Side-chain edits to a minibinder against an Acetobacteraceae oxidoreductase domain protein

The starting design was a 72-residue, three-helix minibinder, modelled against an oxidoreductase molybdopterin-binding domain-containing protein from Acetobacteraceae. All structures and outcomes below were computed predictions, untested by experiment.

Target sequence: MRRVTRRLRGVVPALALLLLGFAARADMAPHAAAAPPSAIIIIGDGGKTVSLGAEDFAKLARVRVEVSFATEHGPRHAVFEGPLLWTLLGESGVIDLAKPRGTVGRVVIVTGWDGYRVALALGEIAPQFEGKQVIVAERKDGQALEAGHFRLVVPGDKMGGRSLRDVARITVNEGQESPP

Starting binder sequence: SKEKIKEYIKEVEKNLKLYQNNPEYLAAVLYERLKGMVGAITAKEADEAVPLAIEEIKAILKKLKEAYKKAQ

Co-folded model of the target and the binder:
Amino acid sequence: MRRVTRRLRGVVPALALLLLGFAARADMAPHAAAAPPSAIIIIGDGGKTVSLGAEDFAKLARVRVEVSFATEHGPRHAVFEGPLLWTLLGESGVIDLAKPRGTVGRVVIVTGWDGYRVALALGEIAPQFEGKQVIVAERKDGQALEAGHFRLVVPGDKMGGRSLRDVARITVNEGQESPP
Amino acid sequence: SKEKIKEYIKEVEKNLKLYQNNPEYLAAVLYERLKGMVGAITAKEADEAVPLAIEEIKAILKKLKEAYKKAQ
């Protein structure tokens, strides 16, 4: 902890300037915040961390999910496209999905840029159990979403509270990892 | 130039509010940028950098406001 914090303190002043756009253009006004993150952070066993971005998503099969949600003007329909959350977790390598017993006890927490959290049982998306086709979408209604904006899409919900824009991270938490 | 300093203050305040309202956005940006500066980094290290980065941005804002008061 002390060594990690110390090495970060050495670069934080320069990093703050970059976040504000004060790089080599000191006589120019800063005009924009840093570019949005290009990737989603996935956190698994033992805090193992990887990031997966557009290049990684391009290697994965795209699944098409049609959803509808209630609005004050009637139901709205949208078609989202992206890899299954299950496939994305497998590709990340941060958890061992070949251990079926560990699957039923695990929870996936998907967190948005503002800290909003959605929880899913891993077993509800696992193909050997319910297999709900939850995706992390990069496209909506035939058009790419803005770069860096990934959306969690949970089909079959009556309310949109598990539809999460601007995914920042996905964490697979403890289930039955403790010895019996 | 007092008008330029005022402009900088407005932009820094806008960015500070963005980062304070979107802590996971800032954590993700820091994760990407710190990897480039110090090599391998964990999500925990990026999370620890969030309050440090906010403190530095606030310090920059304070200096800009002091310069604004001294400008003609």

Binder helix 2 supplied much of the interface. Its first turns met the target's strands and loops around Ile41, Trp113 and Arg169, while its later turns joined helices 1 and 3 against the target's largely hydrophobic N-terminal helical segment, Val4 to Leu20. Each candidate was made from, and compared with, the best design so far, called the baseline.

(1) With Ala43→Glu, the binder's affinity was predicted to fall sharply. Ala43, in helix 3, had rested against target Ile43, and the candidate could not be placed reliably on the target. A larger, charged side chain probably suited this hydrophobic spot poorly. The edit was discarded.

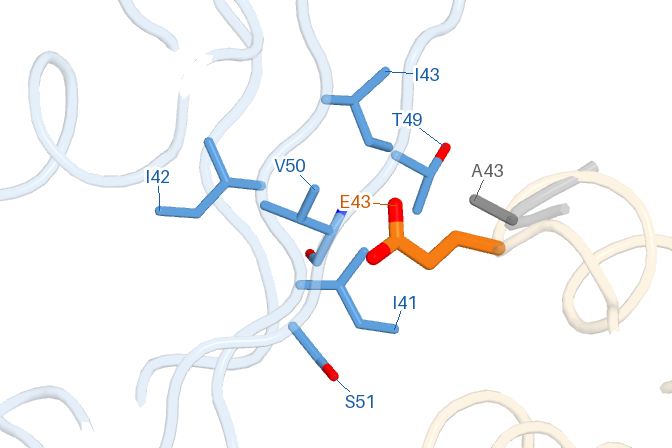
Ala43→Glu laid onto the baseline pose near target Ile41, Ile43 and Thr49, with the old side chain gray, the new one orange and target residues blue. Each close-up shows one of several predicted models, with close polar atoms joined by dashes; the text goes by what most predictions agree on, which may be fewer bonds.

(2) For Ala28→Asn, the predicted consequence for complex formation was a gain. Ala28, in helix 2, had touched target Pro37. Asparagine instead lay against target Ile41 and hydrogen-bonded to Arg169 and the backbones of Ala39 and Ala168. An amide both donates and accepts hydrogen bonds, which plausibly satisfied polar groups that a methyl could not. Binder Glu32 also exchanged a hydrogen bond to the target's Ser38 backbone for one to Ser51. This candidate became the baseline.

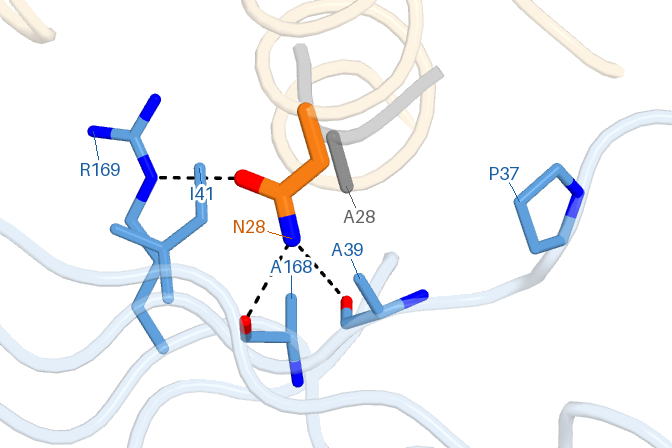
Ala28→Asn with target Pro37, Ala39, Ile41, Ala168 and Arg169.

(3) Computed for Ala53→Ile, binding was essentially unaltered. Ala53, in helix 3, had only grazed target Leu19, whereas isoleucine reached Val12 and Leu15. Binder Tyr19 and Leu26 lost their contacts with target Leu19, perhaps cancelling the benefit. Alanine was retained.

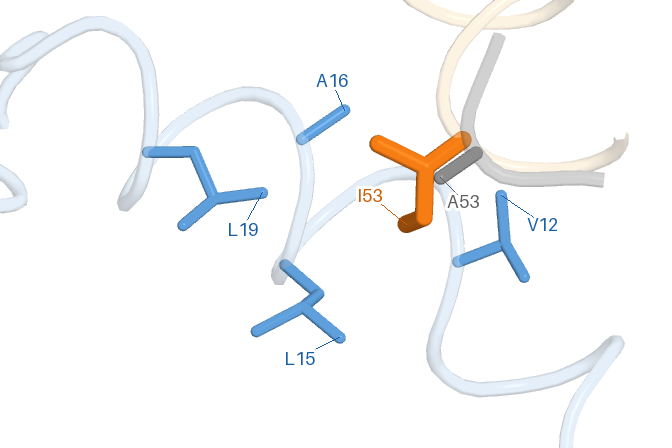
Ala53→Ile with target Val12, Leu15, Ala16 and Leu19.

(4) With Glu24→Ile, affinity was predicted to rise. Glu24, near the start of helix 2, had formed a salt bridge with target Arg169. Isoleucine gave this up but kept the contacts with target Thr111 and Trp113, including the backbone hydrogen bond to Trp113, and settled against Ala168 and Arg169. Nonpolar packing here was apparently worth more than the charge pair. The edit joined Asn28 in the baseline.

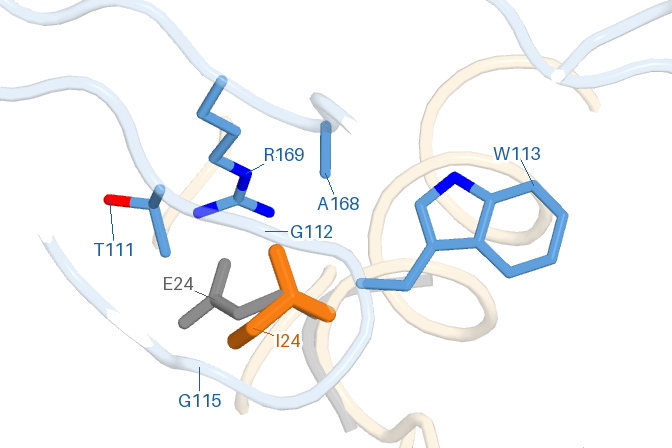
Glu24→Ile with target Thr111, Trp113, Ala168 and Arg169.

(5) For Glu45→Ala + Ala53→Thr, the predicted effect on complex formation was a large loss. In helix 3, Glu45 had lain against target Val4, and Ala53 had skimmed target Val12, Ala16 and Leu19. No dependable bound arrangement emerged. Removing an acid near the target's basic N-terminus or adding a hydroxyl beside its hydrophobic helix could have been responsible, but the two were not separated. Neither edit was kept.

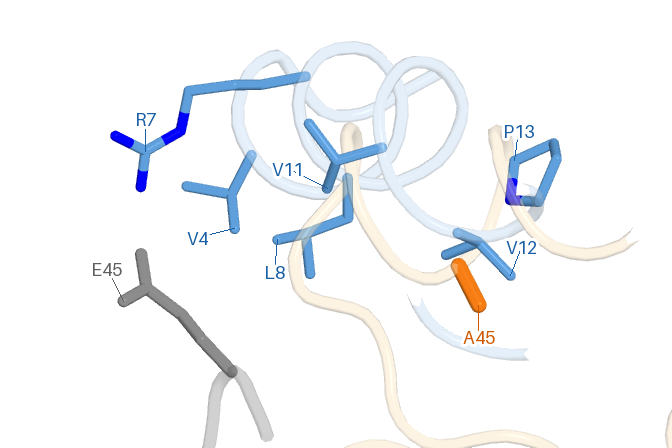
Glu45→Ala laid onto the baseline pose near target Val4, Arg7 and Leu8.

(6) Glu7→Tyr + Glu56→Ala left computed binding about the same. Position 7, in helix 1, went from no persistent contact to brushing target Pro30 and His31. Shortening residue 56, in helix 3, loosened its contact with target Val12 and Pro13. Both sites seemed peripheral, although opposing effects could have cancelled. The baseline stood.

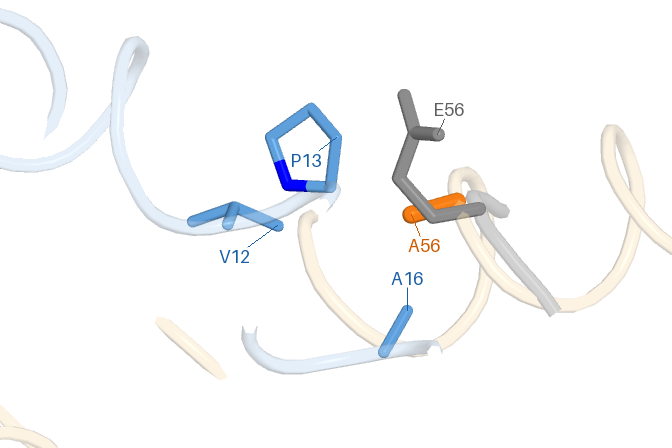
Glu56→Ala with target Val12, Pro13 and Ala16.

(7) With Lys4→Arg + Tyr8→Phe, both in helix 1, affinity was expected to hold steady. Neither basic residue at position 4 engaged the target consistently. Tyr8 had lain on target Met28, Ala29 and Pro30, while phenylalanine met Phe22 and Pro30, apparently an even exchange of nonpolar contacts. The pair was not adopted.

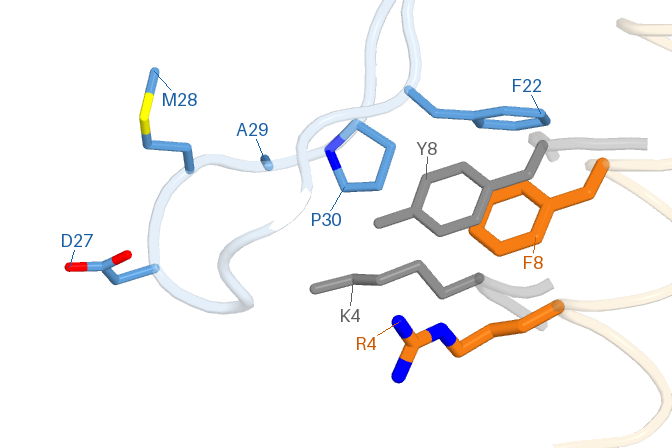
Lys4→Arg + Tyr8→Phe with target Phe22, Met28, Ala29 and Pro30.

(8) Ala53→Ile, now on the baseline containing Ile24, made no appreciable difference to predicted complex formation. Isoleucine again replaced glancing contacts with packing against target Val12 and Leu15, while binder Leu26 and Val29 lost target Leu19. The extra bulk seemed only to redistribute contact along the target helix, and it was not kept.

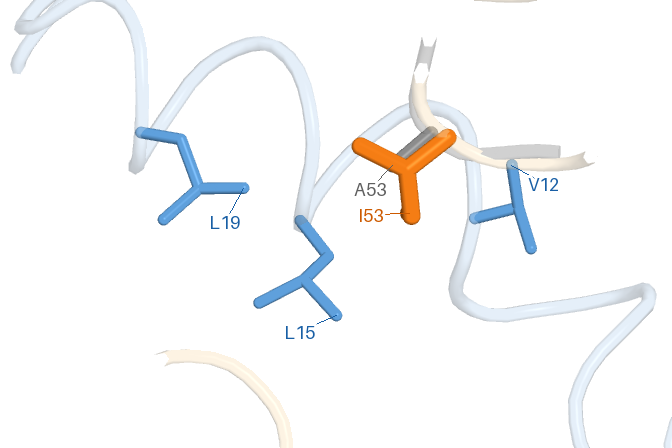
Ala53→Ile with target Val12, Leu15 and Leu19.

(9) Computed for Leu52→Trp, binding was little changed. Leu52, in helix 3, had scarcely reached target Val12, whereas the indole covered Leu8, Val12 and Leu15. Other contacts shifted both ways: binder Met37 gained target Leu18, for example, but binder Ile60 lost target Leu17. These shifts may have balanced out, and leucine stayed.

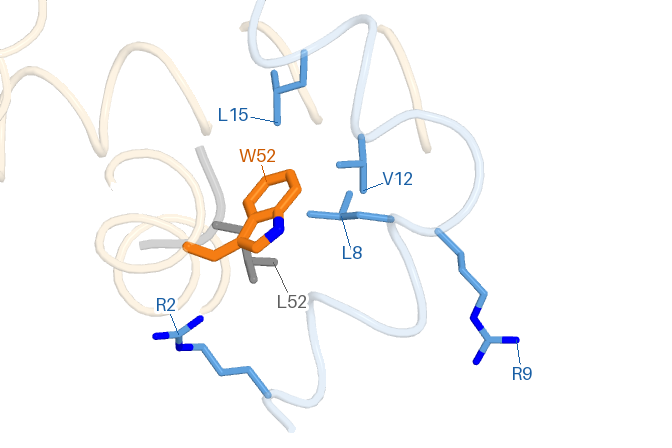
Leu52→Trp with target Leu8, Arg9, Val12 and Leu15.

(10) With Tyr31→Val, predicted affinity held level. Tyr31, in helix 2, had rested on target Ile41 and hydrogen-bonded to Thr49. Valine preserved only the Ile41 contact, suggesting that the ring and its hydrogen bond were dispensable while nonpolar packing remained. The baseline kept tyrosine.

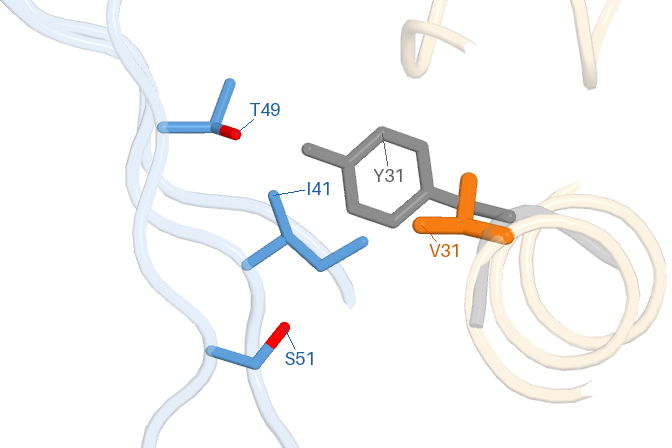
Tyr31→Val with target Ile41, Thr49 and Ser51.

(11) For Tyr8→Gln + Ala43→Val, the modelled consequence for complex formation was a gain. Binder residue 8 moved from target Met28, Ala29 and Pro30 to Phe22. Binder residue 43 still touched the target only lightly, adding Ile41 and Thr49 to Ile43 and Arg169. Valine may have suited that largely hydrophobic surface, but the contacts did not clearly explain the gain, and neither edit could be credited alone. Both entered the baseline.

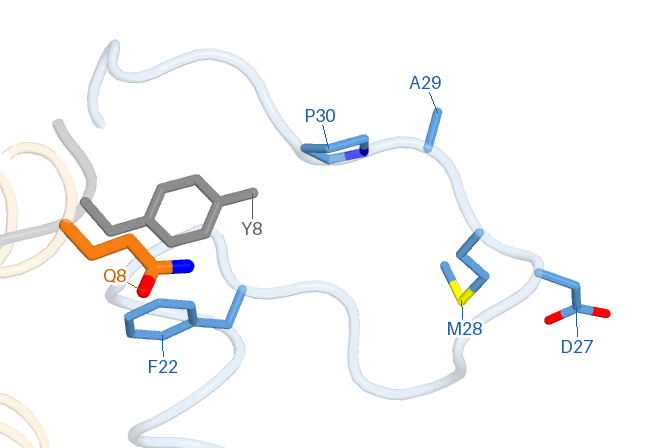
Tyr8→Gln with target Phe22, Met28, Ala29 and Pro30.

(12) Tyr25→Val gave weaker computed binding. Tyr25, in helix 2, had contacted target Ser38 and Trp113 and shared a backbone hydrogen bond with Trp113. Valine kept only the packing against Trp113, while binder Pro23 and Ile24 lost target Asp114 and Thr111, respectively. The aromatic ring probably helped seat this end of the helix, and it was retained.

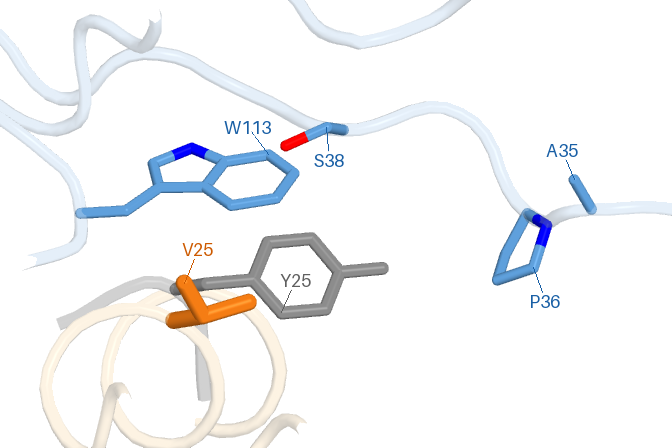
Tyr25→Val with target Ala35, Pro36, Ser38 and Trp113.

(13) With Glu11→Thr, affinity was predicted to stay about the same. Neither side chain at this helix 1 position made lasting contact with the target, consistent with a site outside the interface. The edit was not carried forward.

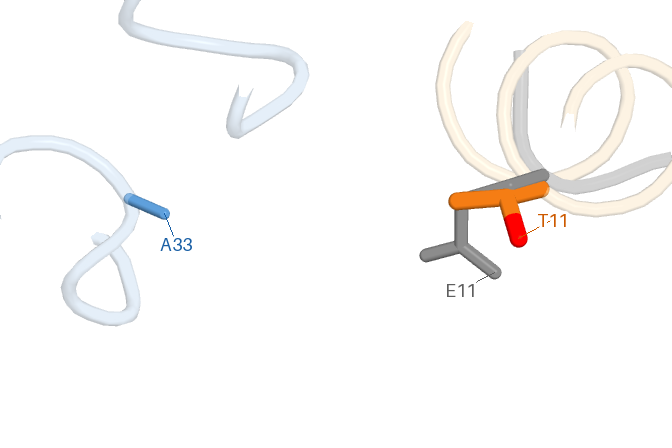
Glu11→Thr with target Ala33.

(14) Val12→Thr + Arg33→Leu made little difference to modelled complex formation. In helix 1, residue 12 kept target Leu20 but lost Phe22. In helix 2, residue 33 kept target Leu15 and added Leu19. Hydrophobic contact gained at one site may have offset that lost at the other. The baseline was unchanged.

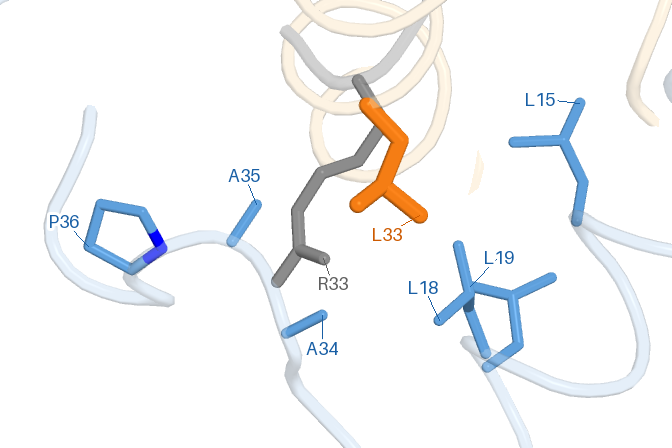
Arg33→Leu with target Leu15, Leu18 and Leu19.

(15) Computed for Ile24→Glu + Tyr31→Glu, binding was far weaker. Ile24 had packed among target Thr111, Trp113, Ala168 and Arg169, and Tyr31 had met target Ile41 and Thr49. With both acids, the binder found no convincing position. Because earlier designs had docked with Glu24, a charge beside target Ile41 was the likelier cause, although it was not tested alone. Both edits were discarded.

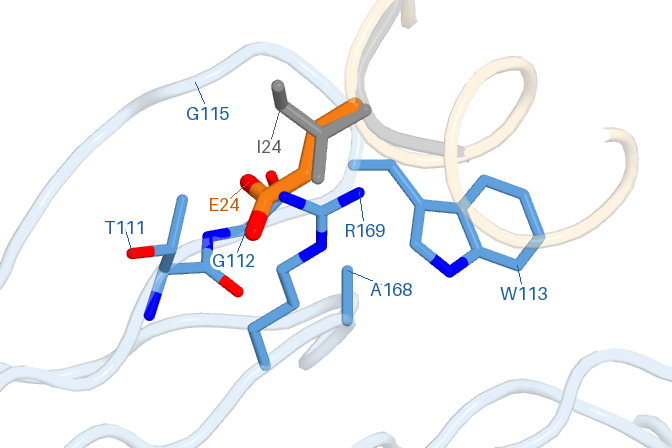
Ile24→Glu laid onto the baseline pose near target Thr111, Trp113, Ala168 and Arg169.

(16) With Ala27→Trp, affinity was predicted to fall. Ala27, in helix 2, had just reached target Arg169. Tryptophan pressed against target Ile41 and Arg169, and that arginine lost both its hydrogen bond with binder Asn28 and its salt bridge with binder Asp47. The bulky ring apparently disrupted a polar network worth more than the added packing. Alanine was kept.

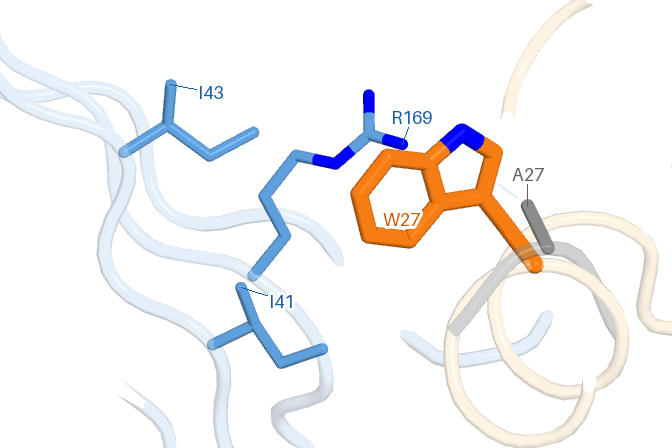
Ala27→Trp with target Ile41, Ile43 and Arg169.

The best design overall was candidate 11, carrying Tyr8→Gln + Glu24→Ile + Ala28→Asn + Ala43→Val. It was predicted to bind far better than the starting design, and its interface was modelled with confidence.

Final binder sequence: SKEKIKEQIKEVEKNLKLYQNNPIYLANVLYERLKGMVGAITVKEADEAVPLAIEEIKAILKKLKEAYKKAQ

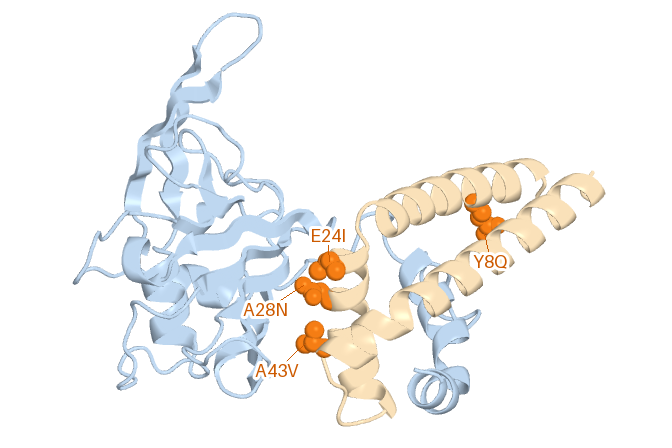
The final complex, with the target pale blue, the binder pale orange and the side chains that differ from the start as orange spheres.

The predictions favored a binder anchored by the first turns of helix 2. They preferred hydrophobic isoleucine at position 24 against target Thr111, Trp113 and Ala168, aromatic tyrosine at 25 against target Trp113, and an amide at 28 bonding to the target backbone and Arg169. A small residue at 27 left that arginine free to pair with binder Asn28 and Asp47. Near target Ile41 and Ile43, uncharged side chains were favored: tyrosine or valine at binder position 31, and valine or alanine at 43.

Along the target's N-terminal helical segment, binder Leu30, Leu34, Met37, Val38 and Ile60 provided a nonpolar surface, with binder Glu45 pairing with target Arg7, and extra bulk at 52 or 53 brought no predicted benefit. The predictions argued against glutamate at 43, a large ring at 27 and shrinking Tyr25 to valine. On the evidence of paired edits only, they also disfavored an acid at 31 and the loss of Glu45 together with threonine at 53.